Antibody Fv variants against a molybdopterin synthase sulfur carrier subunit

The target was the archaeal molybdopterin synthase sulfur carrier subunit: MPECVYQAAPPAQAMTSITVHVLAFGPAAERLGGRHHTKDVQQGTTAGALAVSLGLEDWLSMGMALAINGERVERDTVLGDGVELALLPPVSGG

The starting Fv, with its heavy (HC) and light (LC) chains each numbered sequentially, was: VH: QVQLVQSGAEVKKPGASVKVSCKASGYTFTDAFIHWVRQAPGQGLEWMGYIDPEYGRTKYNEKFRGKATMTSDTSASTAYMELSSLRSDDTAVYYCARDGDDAYGWGYWGQGTTVTVSS VL: DIVMTQSPSTLSASVGDRVTITCKASQDIESNLAWYQQKPGKAPKLLISDASKLASGVPSRFSGSGSGTEFTLTISSLQPDDFATYFCQQNMDGSRTFGQGTKLEIK

Co-folded model of the target and the binder:
Amino acid sequence: MPECVYQAAPPAQAMTSITVHVLAFGPAAERLGGRHHTKDVQQGTTAGALAVSLGLEDWLSMGMALAINGERVERDTVLGDGVELALLPPVSGG
Amino acid sequence: QVQLVQSGAEVKKPGASVKVSCKASGYTFTDAFIHWVRQAPGQGLEWMGYIDPEYGRTKYNEKFRGKATMTSDTSASTAYMELSSLRSDDTAVYYCARDGDDAYGWGYWGQGTTVTVSS
Amino acid sequence: DIVMTQSPSTLSASVGDRVTITCKASQDIESNLAWYQQKPGKAPKLLISDASKLASGVPSRFSGSGSGTEFTLTISSLQPDDFATYFCQQNMDGSRTFGQGTKLEIK
């Protein structure tokens, strides 16, 4: 334990917060007022939890798809810092 | 750098129409909605509605339905808001603003366009 | 529609005072609220997003708090540059509606 620490001052790491870019399509974009949204969330937040925090829980239940960097993911997928979470509204018969 | 530049001031007579432009630069125009805001002299900010420039879809504050028409030209990266059947109480500054900033706040606004309706 | 009710309409205060402006939403908007400052003849300037996140370049004497339906903007020590009108804005849904504004007069 070198103490050099001078100190490190308390780490300035933001700690448990990450930034996620949300890309909303179709009806989701209309509800949210735009296609691109940036949310700071706690590290460990899942794709589904972020969607719920945006008020979209019922839409997940109806089959709204989630994708990260172009790849479909399940709602329990943990988000990484700086990822793009796409919200793909449910497709109906036509 | 994101920038929204609006057309110049307009003076109109009652019954005329006016079309205000908002030219966007510094980002992909179709990625974000453009909102329009009215501010009458000495009054607050009133949200008028938005356009999604990718599909031309709009949503209007009910107060402005039938008065305002929002359109866009993606090849010119420009949003438009047209006011019809102008009355003196349409005299105001009209702003455009881009959605899609961090945490849903609007960091990018046009400079405003003053529309004066007088006989 | 989500209605935003802001108070007071006008506030007179002296340099150095702590001032508080409130904003109430007609329904739960979680933390989806922004604050703007507007000076005469200028477009509004973003101060705070997500109820409490200070925008880049905004002095630390500005702070926001609240969630759900009640929100406050606080200026901890009023400066001459803070003479302006302040607006809250909800951004929970596609409608981006504003409060009525608070004109802050210095003196």

All structures and binding effects described here were predicted by computation, and none was measured.

1. With aspartate in place of HC Tyr55, serine in place of HC Ala103 and tyrosine in place of LC Met92, predicted binding stayed about the same. HC Asp55 formed a salt bridge with target Arg35, and the LC Tyr92 backbone hydrogen-bonded to target Arg31, but HC position 103 lost its backbone bond to target Thr38. The pose shifted, trading other contacts as well, and the starting design remained the parent.

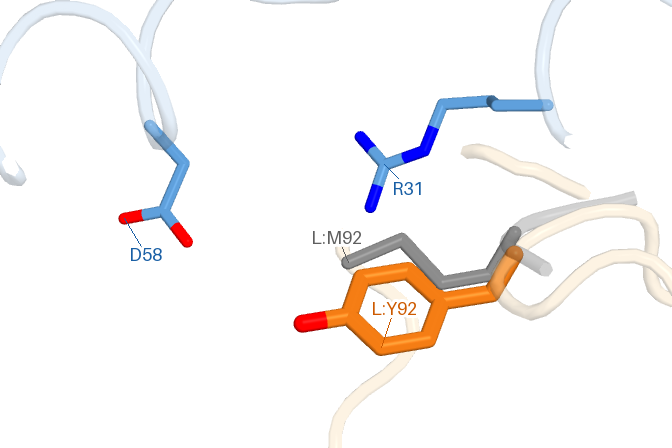
Tyrosine in place of LC Met92, with the old binder laid onto the new pose, the old side chain gray, the new one orange, and target Arg31 and Asp58 blue. In every panel, a dashed line is a polar contact in that particular model; the discussion ignores those that don't recur across predictions.

2. Tyrosine in place of LC Met92, on its own, was flagged as possibly neutral for predicted affinity. The methionine had only grazed target Leu32, and the tyrosine found no lasting partner. The pose shifted with the same outlying gains and losses as in the first variant, so those changes did not require the HC mutations. The parent was kept.

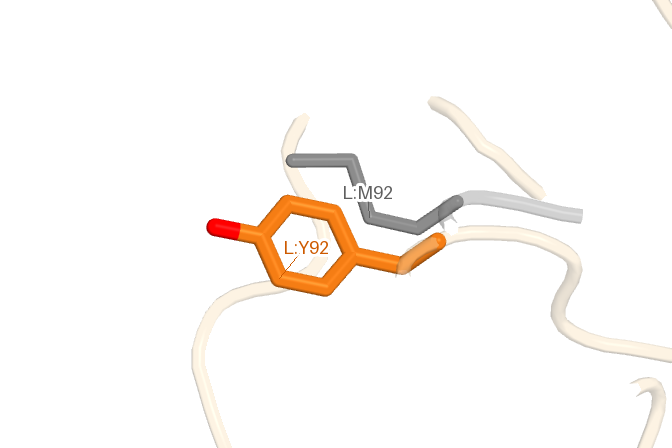
Tyrosine in place of LC Met92, with the old binder laid onto the new pose and no target residue close enough to draw.

3. Our calculations indicated that serine in place of LC Arg96 strongly disfavored complex formation. The arginine had hydrogen-bonded to the backbone of target Leu32, a distance serine probably could not span. The variant could not be placed reliably on the target, so its contacts were uncertain, and it was dropped.

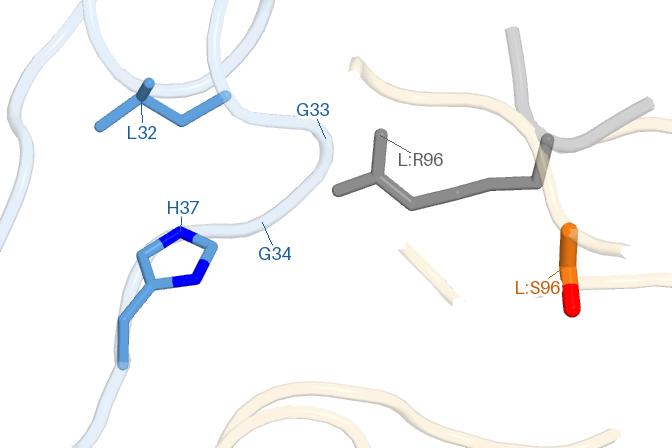
Serine in place of LC Arg96, with target Leu32, Gly33, Gly34 and His37.

4. My read of the prediction for asparagine in place of HC Tyr104 was that it probably made no real difference to affinity. The ring had rested against target His37, Lys39 and Leu54, whereas asparagine held no steady contact. In the shifted pose, new backbone bonds from HC Asp31 to target Arg35 and from HC Phe33 to target Gly33 may have compensated. The parent stayed.

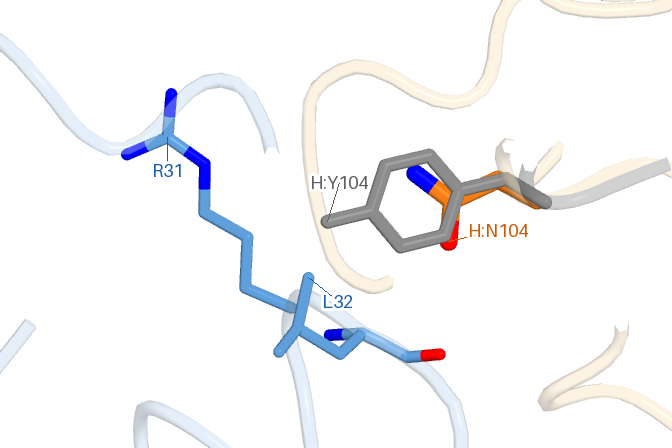
Asparagine in place of HC Tyr104, with target Arg31 and Leu32 and the old binder laid onto the new pose.

5. Binding was computed for aspartate in place of HC Ala32, which helped greatly. The alanine, in the first HC loop, had made no steady target contact, and the aspartate only brushed target Arg35 and His36. A negative charge near that arginine may have been favorable, but such light contacts did not explain the size of the gain. This variant became the parent.

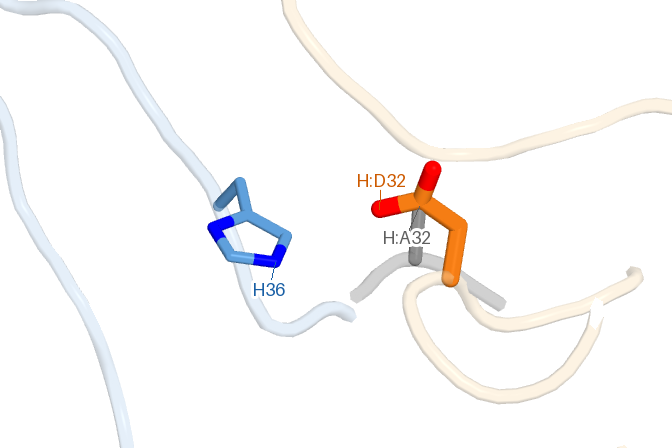
Aspartate in place of HC Ala32, with target His36.

6. When aspartate in place of HC Tyr104, tyrosine in place of LC Glu30 and tyrosine in place of LC Met92 were introduced together, predicted binding improved. HC position 104 exchanged contacts with target Leu32, His37 and Leu54 for contact with target Thr38. LC Tyr30 lay against target Ser53, as the glutamate had. LC Tyr92 kept the methionine's contacts with target Leu54 and Gly55 and added a hydrogen bond from its backbone to target Arg31, while LC Asp50 gained one to the backbone of target Asp40. No single mutation could be credited, and all three passed into the new parent.

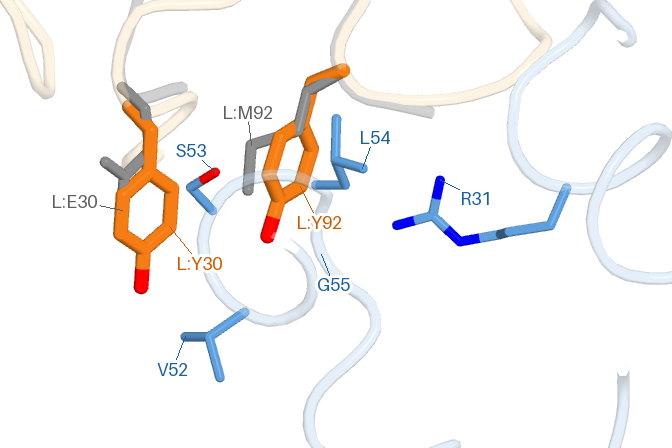
Tyrosines in place of LC Met92 and LC Glu30, with target Arg31, Val52, Ser53, Leu54 and Gly55.

7. Valine in place of HC Phe33 was flagged for a possible large loss of predicted affinity. The phenyl ring had covered target Ala29, Glu30, Gly33 and Gly34, a patch valine hardly reached, and HC Thr30 and HC Tyr50 also lost hydrogen bonds. Glycines leave the backbone exposed, which probably suited a broad, flat ring better than a short, branched side chain. Phenylalanine was retained.

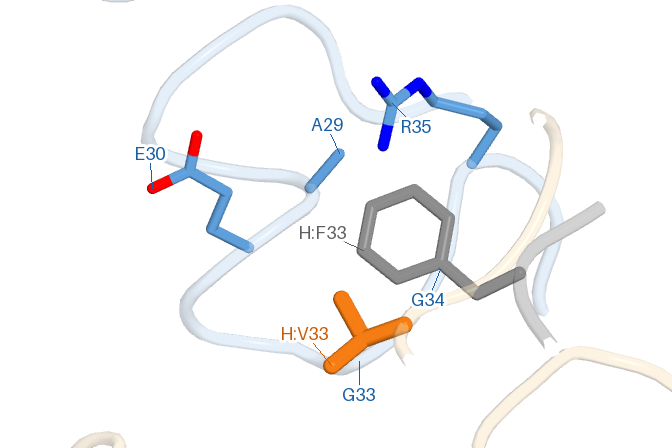
Valine in place of HC Phe33, with target Ala29, Glu30, Gly33, Gly34 and Arg35.

8. The calculations indicated that serine in place of HC Asp104 disfavored complex formation. Aspartate had sat against target Thr38, while serine only skimmed target Lys39, and LC Lys53 no longer leaned on target Asp40. Removing a negative charge near the target lysine may have contributed, although the earlier, uncharged residues here had been tested only in other backgrounds. The aspartate stayed.

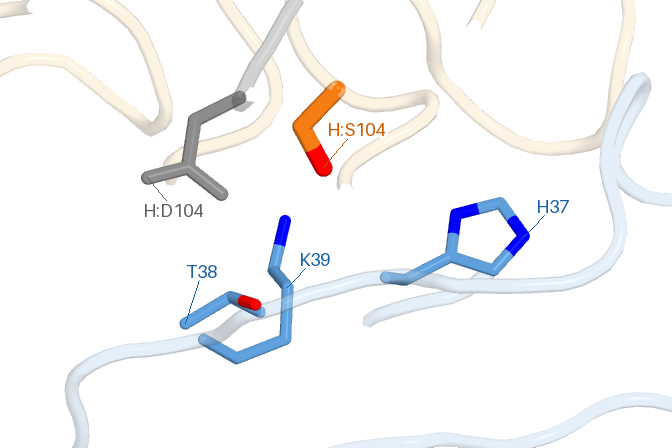
Serine in place of HC Asp104, with target His37, Thr38 and Lys39 and the old binder laid onto the new pose.

9. I read the prediction for isoleucine in place of HC Tyr50 as a probable loss of affinity. This tyrosine in the second HC loop had lain against target Glu30 and Gly33 and hydrogen-bonded to the glutamate's backbone. Isoleucine, shorter and without a hydroxyl, scarcely reached either, and HC His35 lost its hold on target Gly33. New contacts elsewhere apparently fell short of compensating, and the parent stood.

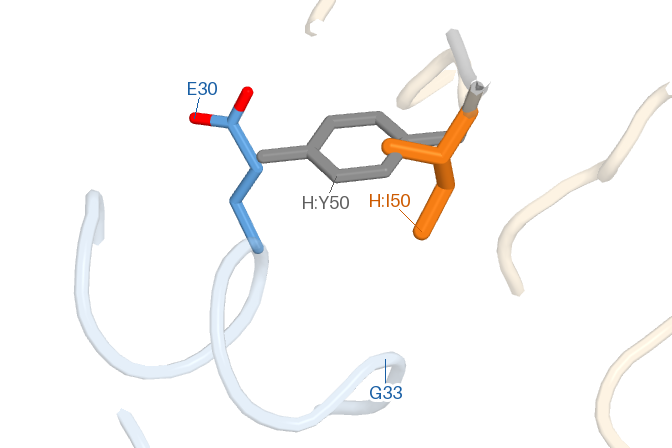
Isoleucine in place of HC Tyr50, with target Glu30 and Gly33 and the old binder laid onto the new pose.

10. Binding was modelled for serine in place of LC Asn91, which neither helped nor hurt. The asparagine had made only glancing contact with target Lys39, so there was probably little to lose when serine made none. Hydrogen bonds from LC Asp50 and LC Tyr92 also disappeared, while HC Asp104 gained contact with target His37. The mutation was not carried forward.

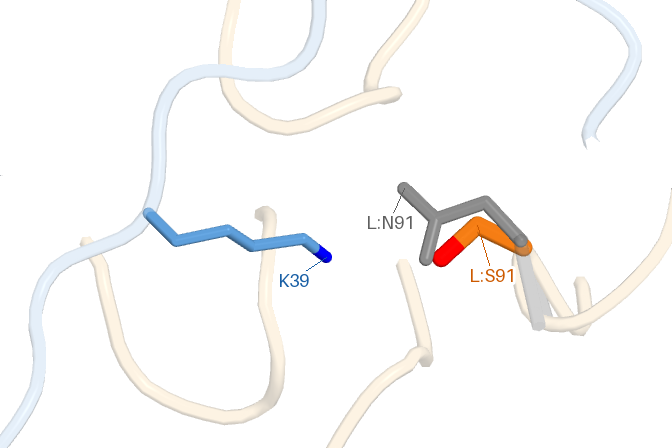
Serine in place of LC Asn91, with target Lys39.

11. With aspartate in place of HC Tyr55 as the only mutation, predicted binding weakened. The tyrosine had lightly touched target Arg35, and the aspartate made no stable contact, so the salt bridge seen in the first variant did not recur. This small change in contacts did not readily explain the loss. The parent kept its tyrosine.

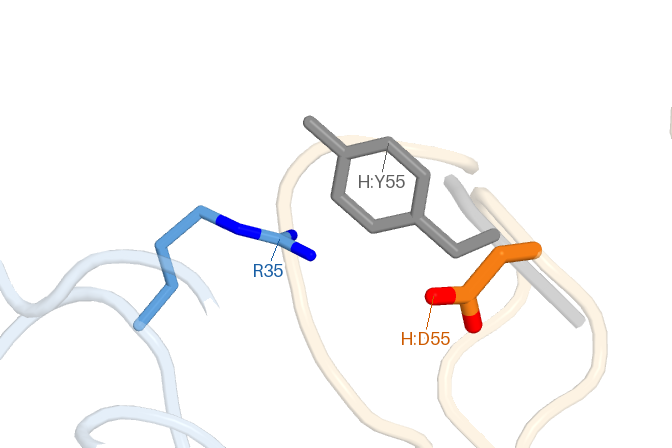
Aspartate in place of HC Tyr55, with target Arg35.

12. Glutamate in place of HC Asp31 was flagged as possibly making no difference to computed affinity. Both residues hydrogen-bonded to target Arg35 through their own backbone, which probably made side-chain length unimportant. The backbone bond from LC Tyr92 to target Arg31 was lost without evident cost, and the parent was unchanged.

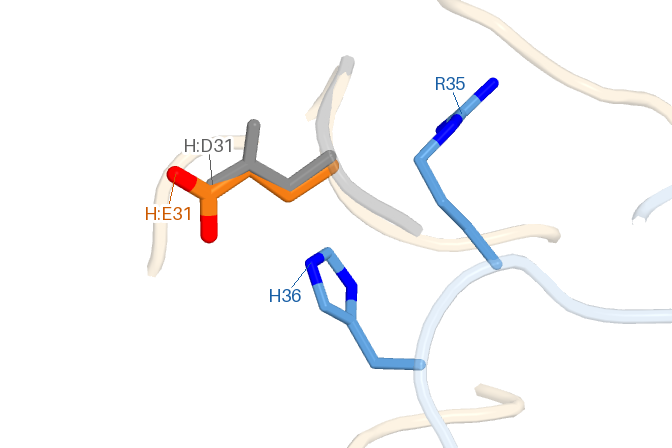
Glutamate in place of HC Asp31, with target Arg35 and His36.

13. Our calculations indicated that arginine in place of HC Thr30 was neutral toward complex formation. Here too the hydrogen bond to target Arg35 came from the binder's backbone and survived the mutation. That probably explained why even a long, positive side chain was tolerated. Threonine was kept.

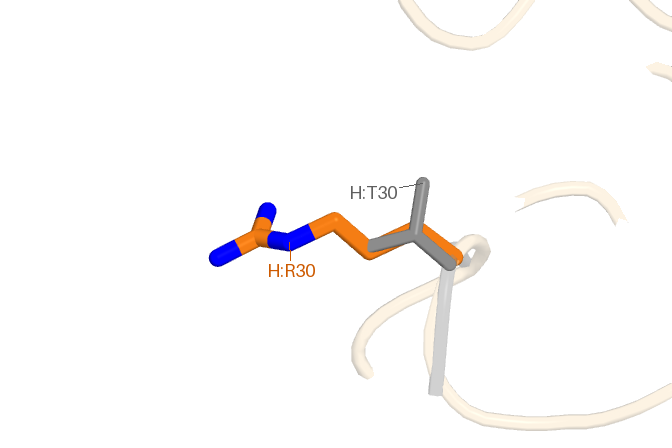
Arginine in place of HC Thr30, with no target residue close enough to draw.

14. My read on histidine in place of HC Asp32 was a probable large loss of modelled affinity. A faint contact with target His36 gave way to an equally faint one with target Arg35. Nearby, HC Asp31 lost its backbone bond to that arginine, HC Phe33 its contact with target Glu30, and HC His35 its close fit against target Gly33. The bulkier, non-acidic residue may have unsettled the whole loop, and it was not adopted.

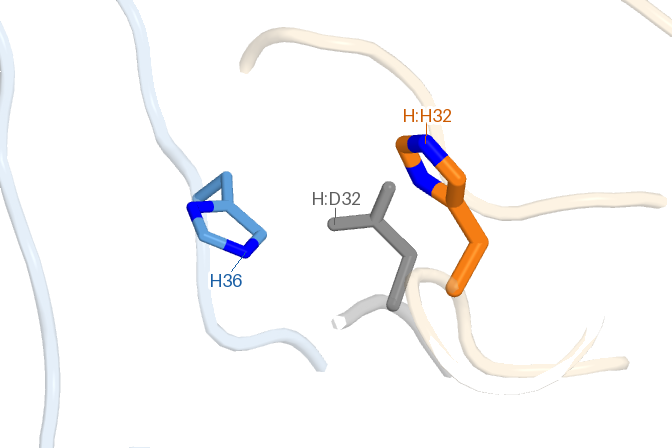
Histidine in place of HC Asp32, with target His36.

15. Binding was evaluated for glutamate in place of HC Arg57, which was predicted to hurt it. The arginine had lain alongside target Glu30 and formed a salt bridge with it. Glutamate stayed in contact but brought two negative charges together, probably turning attraction into repulsion. Arginine remained in the parent.

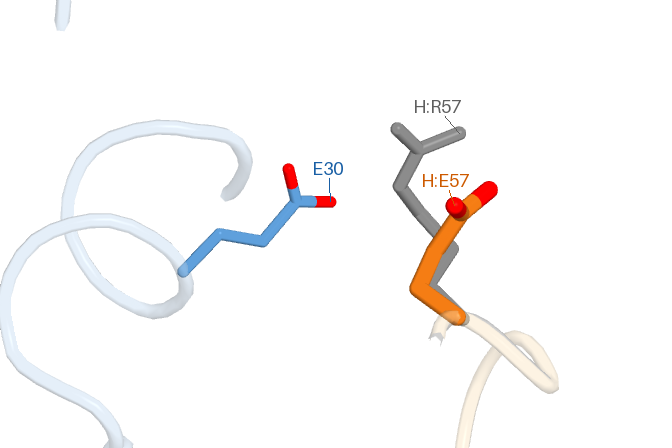
Glutamate in place of HC Arg57, with target Glu30.

16. When the binder received aspartate in place of HC Phe33, tryptophan in place of HC Tyr55 and histidine in place of LC Lys53, predicted binding weakened sharply. HC Asp33 only grazed target Gly33 and Gly34, HC Trp55 found no steady partner, and LC His53 made a hydrogen bond to target Asp40 where there had been a salt bridge. HC His35 and HC Tyr50 lost contacts too. Losing the phenyl ring was a plausible cause, given the valine result, but the three effects could not be separated. None of the mutations was kept.

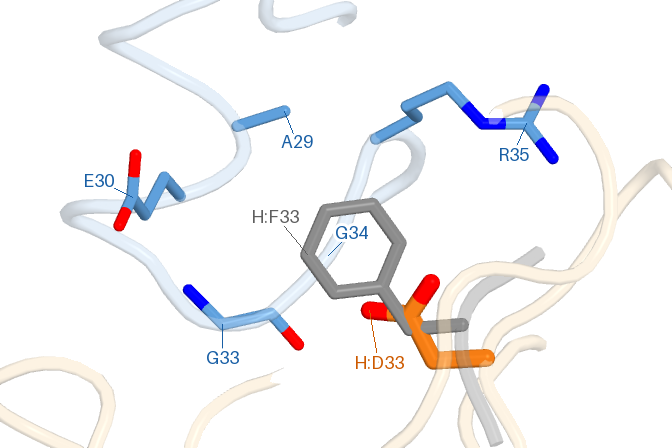
Aspartate in place of HC Phe33, with target Ala29, Glu30, Gly33, Gly34 and Arg35.

17. Asparagine in place of HC Asp99 was flagged for a possible gain in predicted affinity. The aspartate, in the third HC loop, had sat loosely by target Gly33, Gly34, His36 and His37. Asparagine hydrogen-bonded to the backbone of target His36, perhaps because an amide can donate a hydrogen bond where a carboxylate cannot. HC Asp32 also gained bonds to the backbone of target Arg35 and His36, and this variant became the parent.

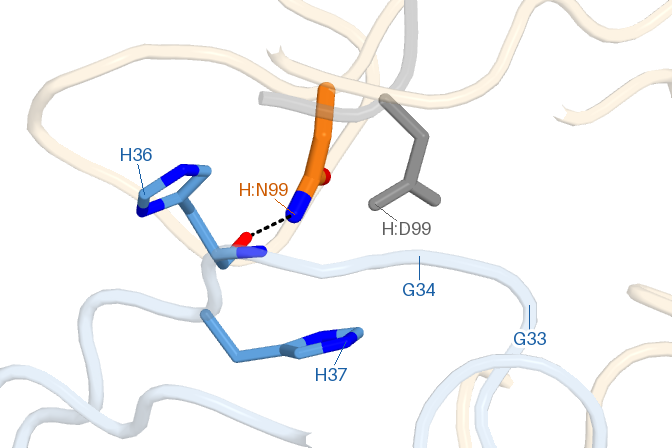
Asparagine in place of HC Asp99, with target Gly33, Gly34, His36 and His37.

That variant was the best overall and was predicted to bind far better than the starting design, with a confidently modelled interface. It carried HC Asp32, HC Asn99, HC Asp104, LC Tyr30 and LC Tyr92, and its sequence was: VH: QVQLVQSGAEVKKPGASVKVSCKASGYTFTDDFIHWVRQAPGQGLEWMGYIDPEYGRTKYNEKFRGKATMTSDTSASTAYMELSSLRSDDTAVYYCARNGDDADGWGYWGQGTTVTVSS VL: DIVMTQSPSTLSASVGDRVTITCKASQDIYSNLAWYQQKPGKAPKLLISDASKLASGVPSRFSGSGSGTEFTLTISSLQPDDFATYFCQQNYDGSRTFGQGTKLEIK

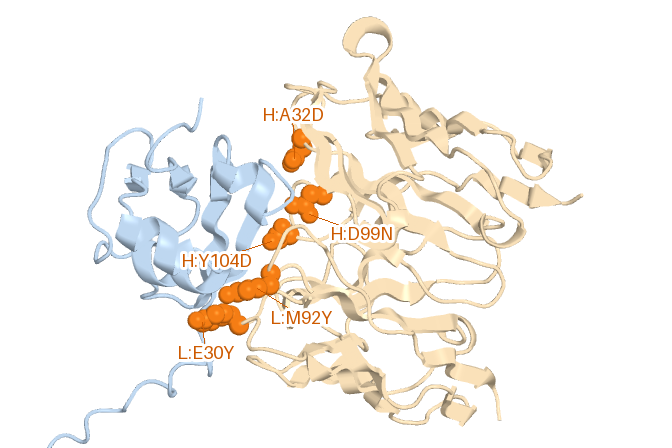
The whole final complex, with the target pale blue, the binder pale orange and the side chains that differ from the start as orange spheres.

Taken together, the predictions favored a binder that gripped the exposed backbone of the target from Glu30 to His36. That called for aromatic rings at HC Phe33 and HC Tyr50, lying over the end of the target's helix and the glycine loop after it. Around them it called for side chains able to hydrogen-bond to that backbone: a small acid at HC position 32, a neutral amide at HC position 99 and a long arginine at LC position 96. HC His35 joined this network but was never varied.

The models also favored complementary charges, with HC Arg57 against target Glu30, HC Asp52 against target Arg35, and HC Asp104 and LC Asp50 against target Lys39. Of these, only HC positions 57 and 104 were tested. LC Tyr30 and LC Tyr92 covered target Ser53 to Gly55, though neither was shown to help alone. HC positions 30 and 31, which bonded through their backbone, tolerated the mutations tried, as did LC position 91.

The predictions argued most strongly against giving up the ring of HC Phe33, shortening LC Arg96 to serine, or having alanine or histidine at HC position 32. They also disfavored isoleucine at HC position 50, serine at HC position 104, and an acid at HC position 55, 57 or 99. Sparse contact did not make a position safe to change, since HC Asp32 and HC Tyr55 each hardly touched the target when replacing them weakened predicted binding.